The binder covered a surface where a tyrosine-rich helix end and its following loop lie beside a stretch of strands and loops bearing hydrophobic and basic side chains. This surface belonged to the Plus3 domain of the RNA polymerase-associated protein C651.09c from Schizosaccharomyces pombe. All structures and binding outcomes here were predicted by a model, and none was measured.

Target sequence: SANLYDLNAIRLGRKHVAEYMYHPIFESTVTGCFVRVKIGERDGQGVYRLCQVKGILESRKPYRVDGVLTKVSLECFHGRSKRVFDVNVLSNEPFSDHDFQRWHHQMMEDKLSMPSKNFVQRKLNDLRDMSK

Starting minibinder, 86 residues: MEKAKKKLRLKRWHAQHQIKLLEEMIRDALKERERLASGEGSSSGGNIEYRKAANAIDLVEYRAGLKEHKALLAAIRAAEAYLASQ

Modelled complex:
Amino acid sequence: SANLYDLNAIRLGRKHVAEYMYHPIFESTVTGCFVRVKIGERDGQGVYRLCQVKGILESRKPYRVDGVLTKVSLECFHGRSKRVFDVNVLSNEPFSDHDFQRWHHQMMEDKLSMPSKNFVQRKLNDLRDMSK
Amino acid sequence: MEKAKKKLRLKRWHAQHQIKLLEEMIRDALKERERLASGEGSSSGGNIEYRKAANAIDLVEYRAGLKEHKALLAAIRAAEAYLASQ
Repeated sequence: SANLYDLNAIRLGRKHVAEYMYHPIFESTVTGCFVRVKIGERDGQGVYRLCQVKGILESRKPYRVDGVLTKVSLECFHGRSKRVFDVNVLSNEPFSDHDFQRWHHQMMEDKLSMPSKNFVQRKLNDLRDMSK
Repeated sequence: MEKAKKKLRLKRWHAQHQIKLLEEMIRDALKERERLASGEGSSSGGNIEYRKAANAIDLVEYRAGLKEHKALLAAIRAAEAYLASQ
């Protein structure tokens, strides 16, 4: 099963997504990859979740990412919980041990299978292909 | 050479997408201008006047952005043509 290091290897940062979101194979490449999402704040600290991207959606209204207009939204899962996020809430920081442990716990509670190391290798190849 | 060509492709896709979105936003803003001119939106007071002013500013901004990105796209295509000729 994939560990923290494996998931960080296929993590998409906000900057990377913004750079590649117009690439023709963007959707197929990022589907299955992971993102670190800010979902709120508690006691002045950001609350983050490790999520898997399951698809790309088009928002109703355009919005700006670093001044650039887009309608790209990410369909993301944390366990069985689905949420749609704009690119602006993506973190550029790697997953922490806490991010991973919380996600792993949620996967176990929801009786979901962990990604395999083979799956991670396939996504790494996809990311490499998009970067060519 | 390959890195330069890749960067230009990404810039072209970016510019093309921006043009598409700005054209959509201009069309939507023109429809909103028609709605506001017809008296649509029964909200009270200065809300309608603010919405008319905001709409006019949006159109100016969107049209300026569209012109900018069309010029950028032309420059990118010229650069791509040059590299293809090497």

The binder's first helix made most of the starting contacts, running from target Y20, Y22, H23 and P24 across to V68, L69, T70, K71 and P62. Its second helix added a salt bridge from E61 to target R64. Each trial applied swaps to the incumbent, the best design so far.

In trial 1, the binder bearing W13F and E24Q was predicted to engage the target less tightly than the starting design, which stayed the incumbent. F13 kept tryptophan's contacts with target Y22, H23 and P24, but neutral Q24 gave up the salt bridge to target K71. Either the smaller ring or the lost charge could have been responsible.

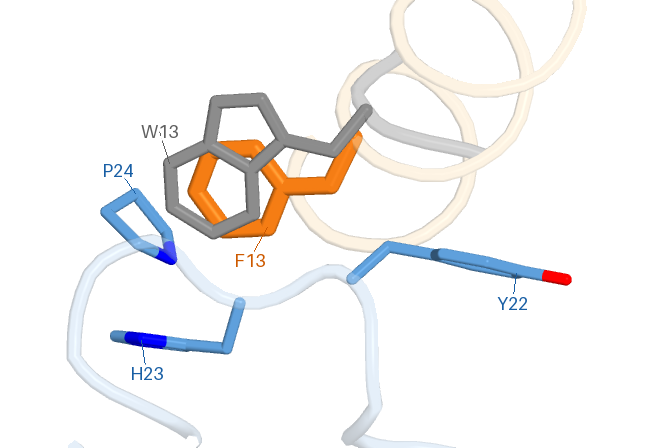
W13F is shown beside target Y22, H23 and P24, with the old side chain gray, the new one orange and target residues blue. Only one of the repeated predictions is pictured each time, with dashes for its possible hydrogen bonds; a bond that most other predictions lack is treated as absent in the text.

When trial 2 introduced L22N, E24S and M25I, predicted binding held steady, and the swaps were not kept. Polar N22 only grazed target L69, S24 lost target K71, and I25 retained methionine's contacts with target P62 and L69. Binder D28 took over the bridge to target K71, which may have offset the losses.

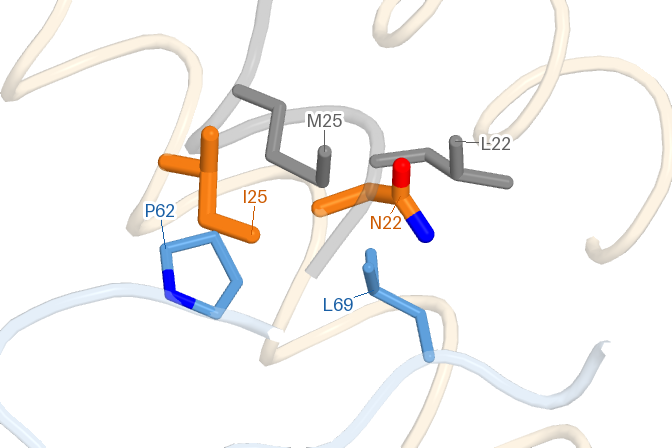
M25I and L22N are shown with target P62 and L69.

The swaps of trial 3, L10H and H17M, seemed to help modelled binding and were carried forward. H10 lay against target Y20 and M17 against target Y22, as their predecessors had, while binder E24 added packing against target K71. Such similar contacts did little to explain the gain.

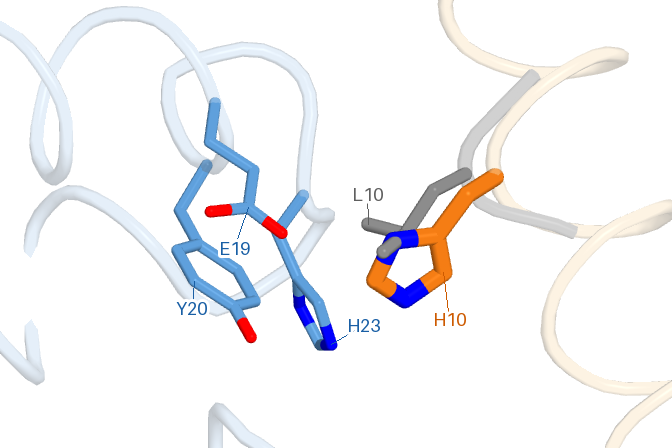
L10H is shown with target E19, Y20 and H23.

In trial 4, W13R and H14K were together predicted to be beneficial for binding and entered the incumbent. Where tryptophan had rested on target Y22, H23 and P24, R13 kept the proline contact and hydrogen-bonded to the backbone of target Y22. K14, like histidine, touched target Y22 and V68. A flexible hydrogen-bond donor may suit this loop, though neither swap was tested alone.

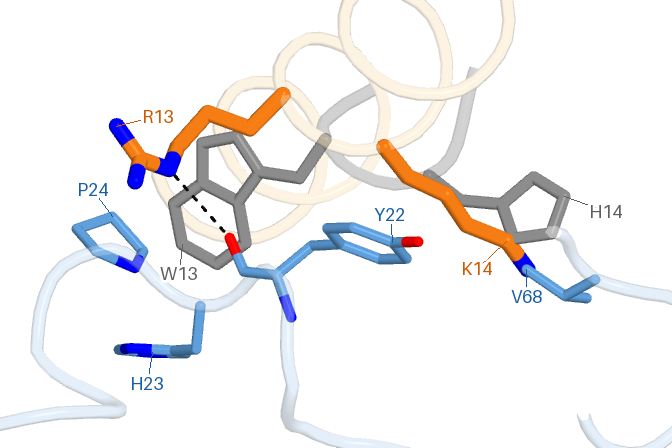
W13R and H14K are shown with target Y22, H23, P24 and V68.

As for K6I and H10F in trial 5, the binder was predicted to bind about as well as before, and the incumbent stood. I6 lost lysine's contacts with target K132, including a backbone hydrogen bond. Binder H10 by now lay against target Y22 and H23, and F10 did the same.

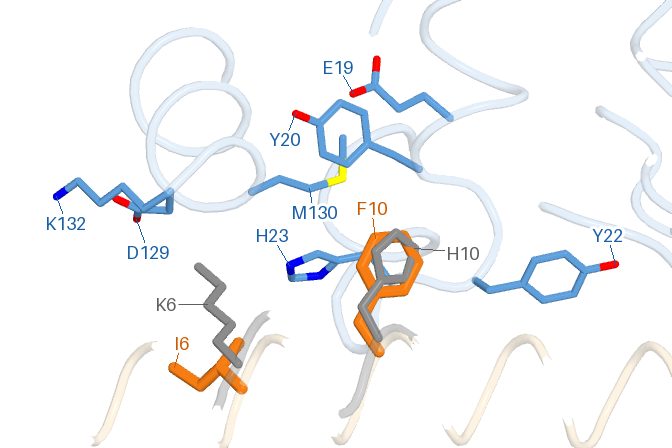
H10F and K6I are shown with target E19, Y20, Y22, H23, D129, M130 and K132.

The H10F, M17G and L83V variant of trial 6 was expected to bind more avidly than the incumbent, and replaced it. F10 reached target Y20 as well as Y22 and H23. G17 gave up most of methionine's contact with target Y22, and position 83, in the binder's second helix, stayed off the interface. Since H10F had brought no gain alongside K6I, removing the side chain at 17 may have let the helix settle more favorably.

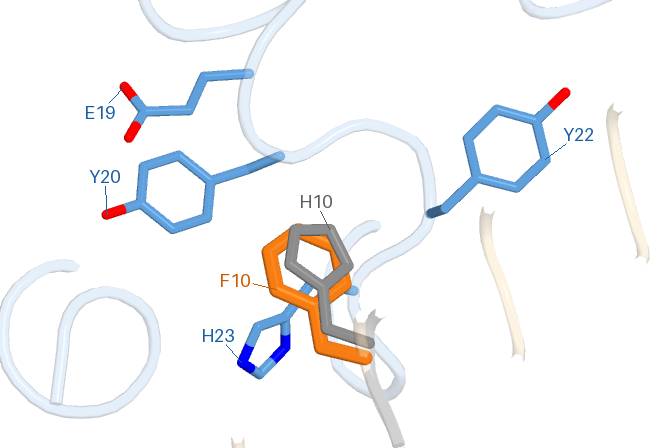
H10F is shown with target E19, Y20, Y22 and H23.

In trial 7, the binder bearing L21H and S38T was predicted to engage the target slightly less tightly, and was dropped. H21 kept leucine's contacts with target P62, L69, T70 and K71 and added a hydrogen bond to target Y22. Binder position 38 made no lasting contact. Binder F10 lost target Y20, perhaps outweighing the new bond.

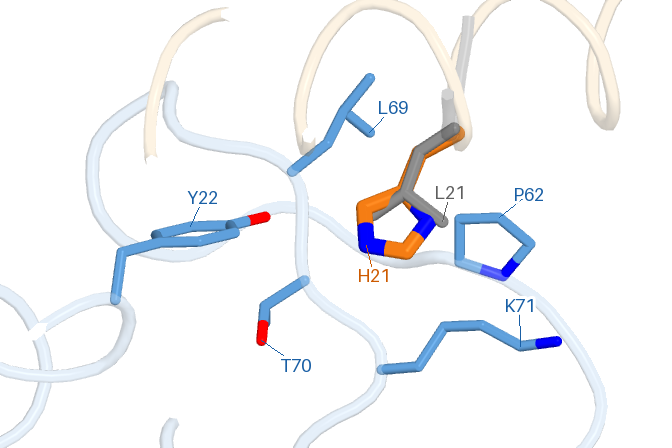
L21H is shown with target Y22, P62, L69, T70 and K71.

When K20P and Y50E were introduced in trial 8, computed binding declined slightly, and neither was kept. Neither position held the target before or after. Proline tends to distort helices, which might explain why binder F10 left target Y20 while binder K6 picked up target K132.

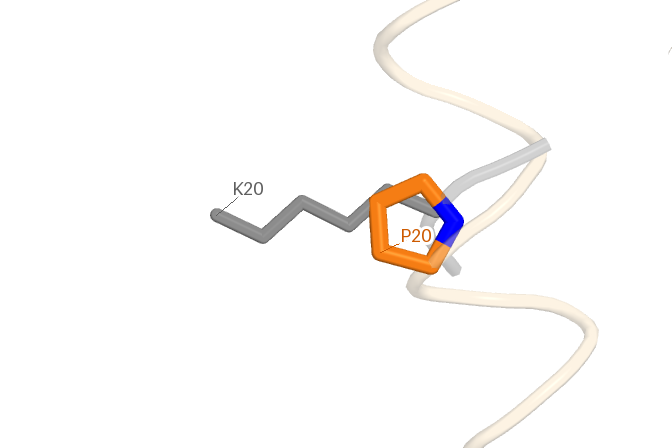
K20P is shown with no target residue near enough to draw.

In trial 9, L21H, R35A and S38T seemed not to matter for predicted binding, leaving the incumbent in place. H21 again added a hydrogen bond to target Y22, and binder positions 35 and 38 stayed out of contact. This time binder F10 kept target Y20 and binder D28 paired with target K61, without any net gain.

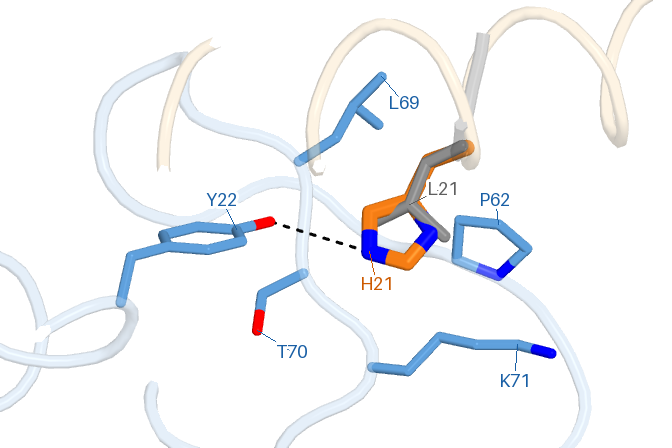
L21H is shown among target Y22, P62, L69, T70 and K71.

In trial 10, L22V and E24D were predicted to be strongly detrimental to binding and were discarded. V22 still touched target L69, but D24 lost both glutamate's salt bridge to target K71 and its contact with target P62. Aspartate has the same charge and one less carbon, so reach probably mattered, although the smaller valine may have contributed.

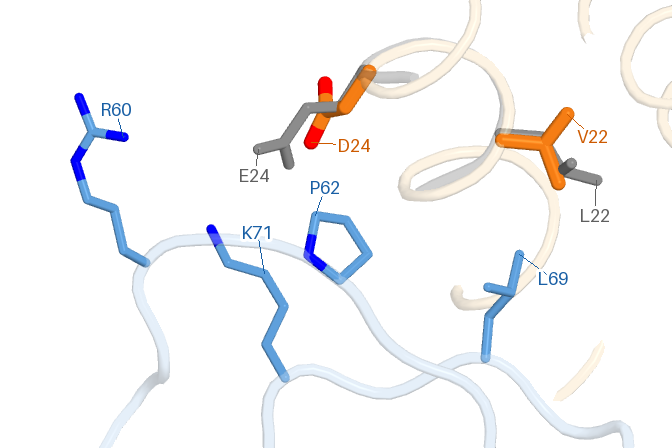
E24D and L22V are shown with target R60, P62, L69 and K71.

As for K11R and G17H in trial 11, the binder ended up binding far worse in the model, and the incumbent stayed. Binder position 11 remained out of contact. H17 pressed against target Y22, which glycine had only brushed, while binder F10 lost target Y20 and binder R13 lost its hydrogen bond. The added bulk plausibly shifted the helix against the target loop.

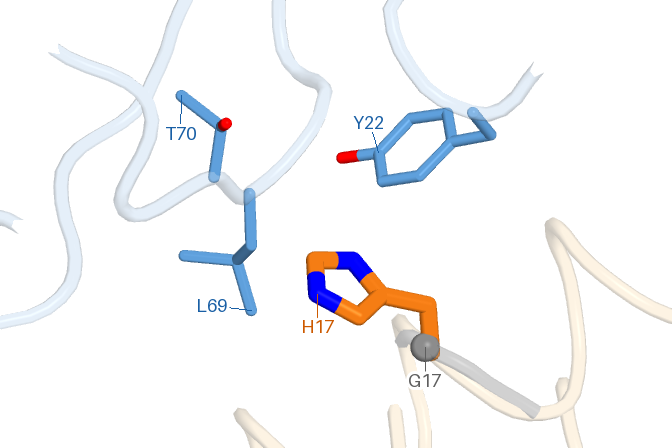
G17H is shown with target Y22, L69 and T70.

The G17N and S38R variant of trial 12 was expected to bind less avidly than the incumbent and was set aside. N17 gained packing and a hydrogen bond with target Y22, and R38 found no partner. Binder F10 again lost target Y20, suggesting that a side chain at 17 cost more than its own contacts earned.

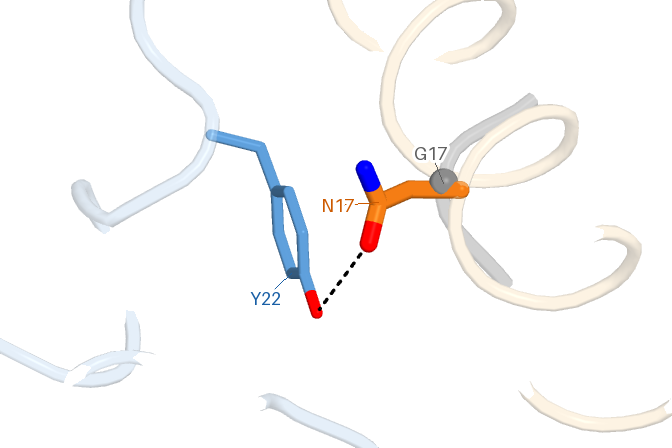
G17N is shown with target Y22.

In trial 13, the binder bearing R13I and Q18L was predicted to engage the target far less tightly, and was dropped. The model could not place it reliably, so its contacts were unknown. Aliphatic side chains cannot supply the hydrogen bonds that R13 had made to the backbone of target Y22, or that Q18 had made to target Y22 and the L69 backbone.

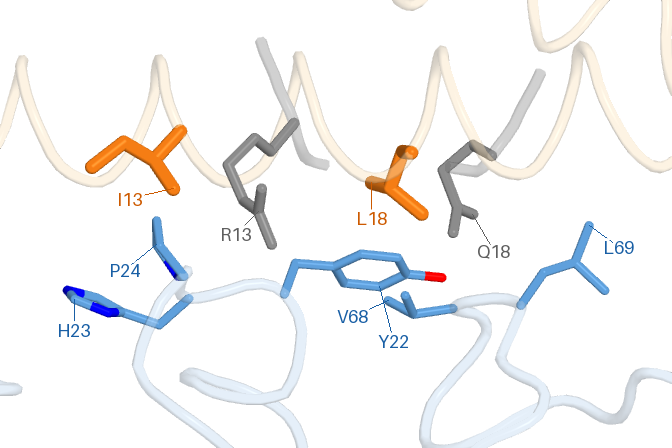
Q18L and R13I are shown with target Y22, H23, P24, V68 and L69.

When F10L and Q18N were introduced in trial 14, predicted binding declined, and the incumbent stood. N18 still hydrogen-bonded to the backbone of target L69 but no longer to target Y22, presumably being too short to span both. L10 also lost target Y22, and binder R13 lost its bond to that residue's backbone.

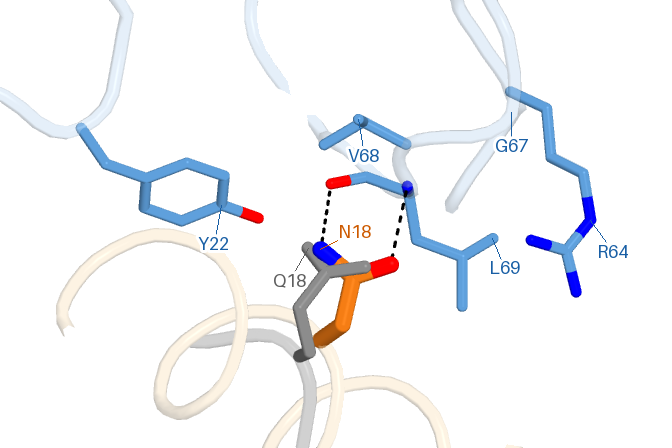
Q18N is shown with target Y22, R64, G67, V68 and L69.

The swaps of trial 15, F10M and Q18Y, seemed to hurt modelled binding severely and were not kept. No dependable bound arrangement emerged. Tyrosine may have been too bulky for glutamine's place between target Y22 and L69, and methionine removed the ring that had met target Y20, Y22 and H23.

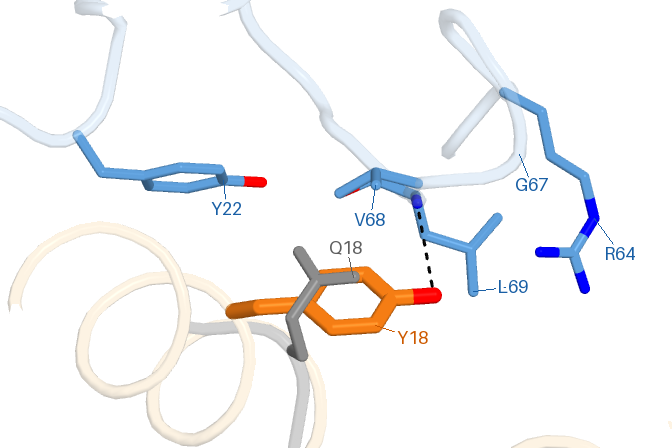
Q18Y is shown with target Y22, R64, G67, V68 and L69.

In trial 16, R9E, L21H, Y62W and G65E were predicted to be slightly beneficial for binding and were carried forward. E9 touched target P24 as arginine had, and H21 added its hydrogen bond to target Y22. At two second-helix positions previously out of contact, W62 grazed target R64 and E65 formed a salt bridge with it. That bridge was a plausible source of the gain, since earlier L21H variants had brought none, but no swap was isolated.

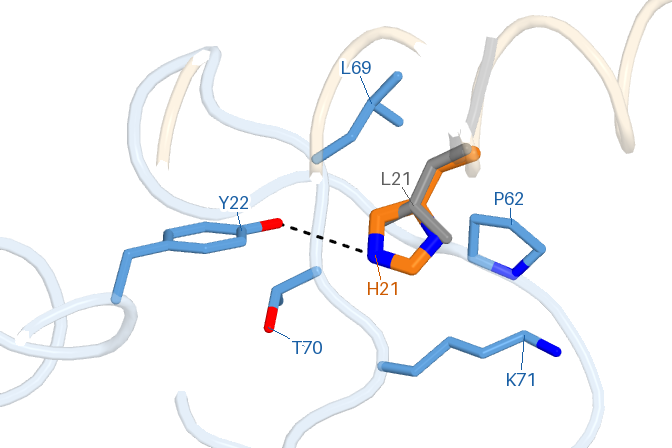
L21H is shown beside target Y22, P62, L69, T70 and K71.

As for G17N and Y50E in trial 17, the binder ended up with worse predicted binding, and both were rejected. N17 brushed target L69 instead of Y22, and E50 made no lasting contact. Binder R13 and Q18 lost their hydrogen bonds to target Y22 and binder E9 left target P24, again consistent with crowding at 17.

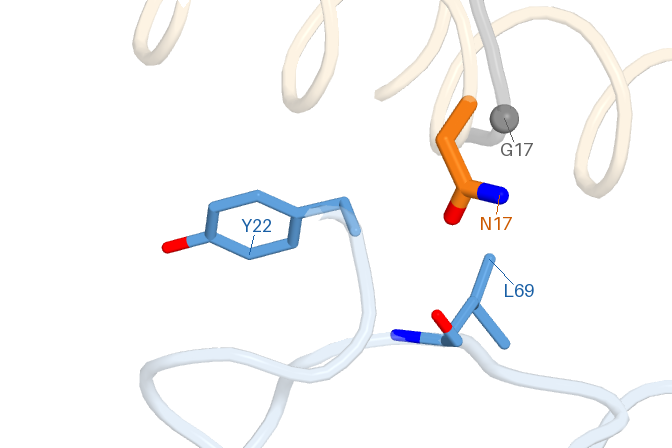
G17N is shown with target Y22 and L69.

The best design came from trial 16. It had a confidently modelled interface and was predicted to bind far better than the start.

Final sequence: MEKAKKKLEFKRRKAQGQIKHLEEMIRDALKERERLASGEGSSSGGNIEYRKAANAIDLVEWRAELKEHKALLAAIRAAEAYVASQ

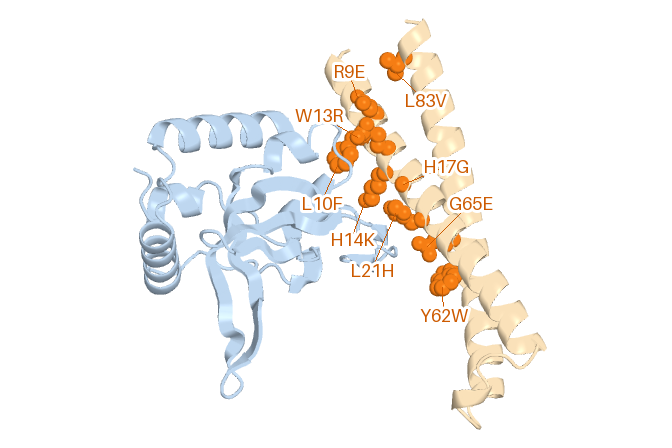
The final complex is shown with the target pale blue, the binder pale orange and side chains that differ from the start as orange spheres.

The predictions favored a helix that surrounded target Y22 and L69. On the binder, that meant phenylalanine at 10 against the target's aromatic residues, arginine at 13 bonding to the loop backbone, lysine at 14, glycine at 17, and glutamine at 18 linking target Y22 to the L69 backbone. Further along, they favored leucine or histidine at 21, hydrophobic residues at 22 and 25 over target L69, and an acid able to reach target K71, as binder E24 did. Glutamate at binder position 65, opposite target R64, may have added a little.

Because swaps always came in groups, the cautions are inferences. The predictions disfavored replacing the binder's glycine at 17, changing the length or polarity of its glutamine at 18, putting proline in its first helix, and shortening or neutralizing its E24 without another acid taking over target K71.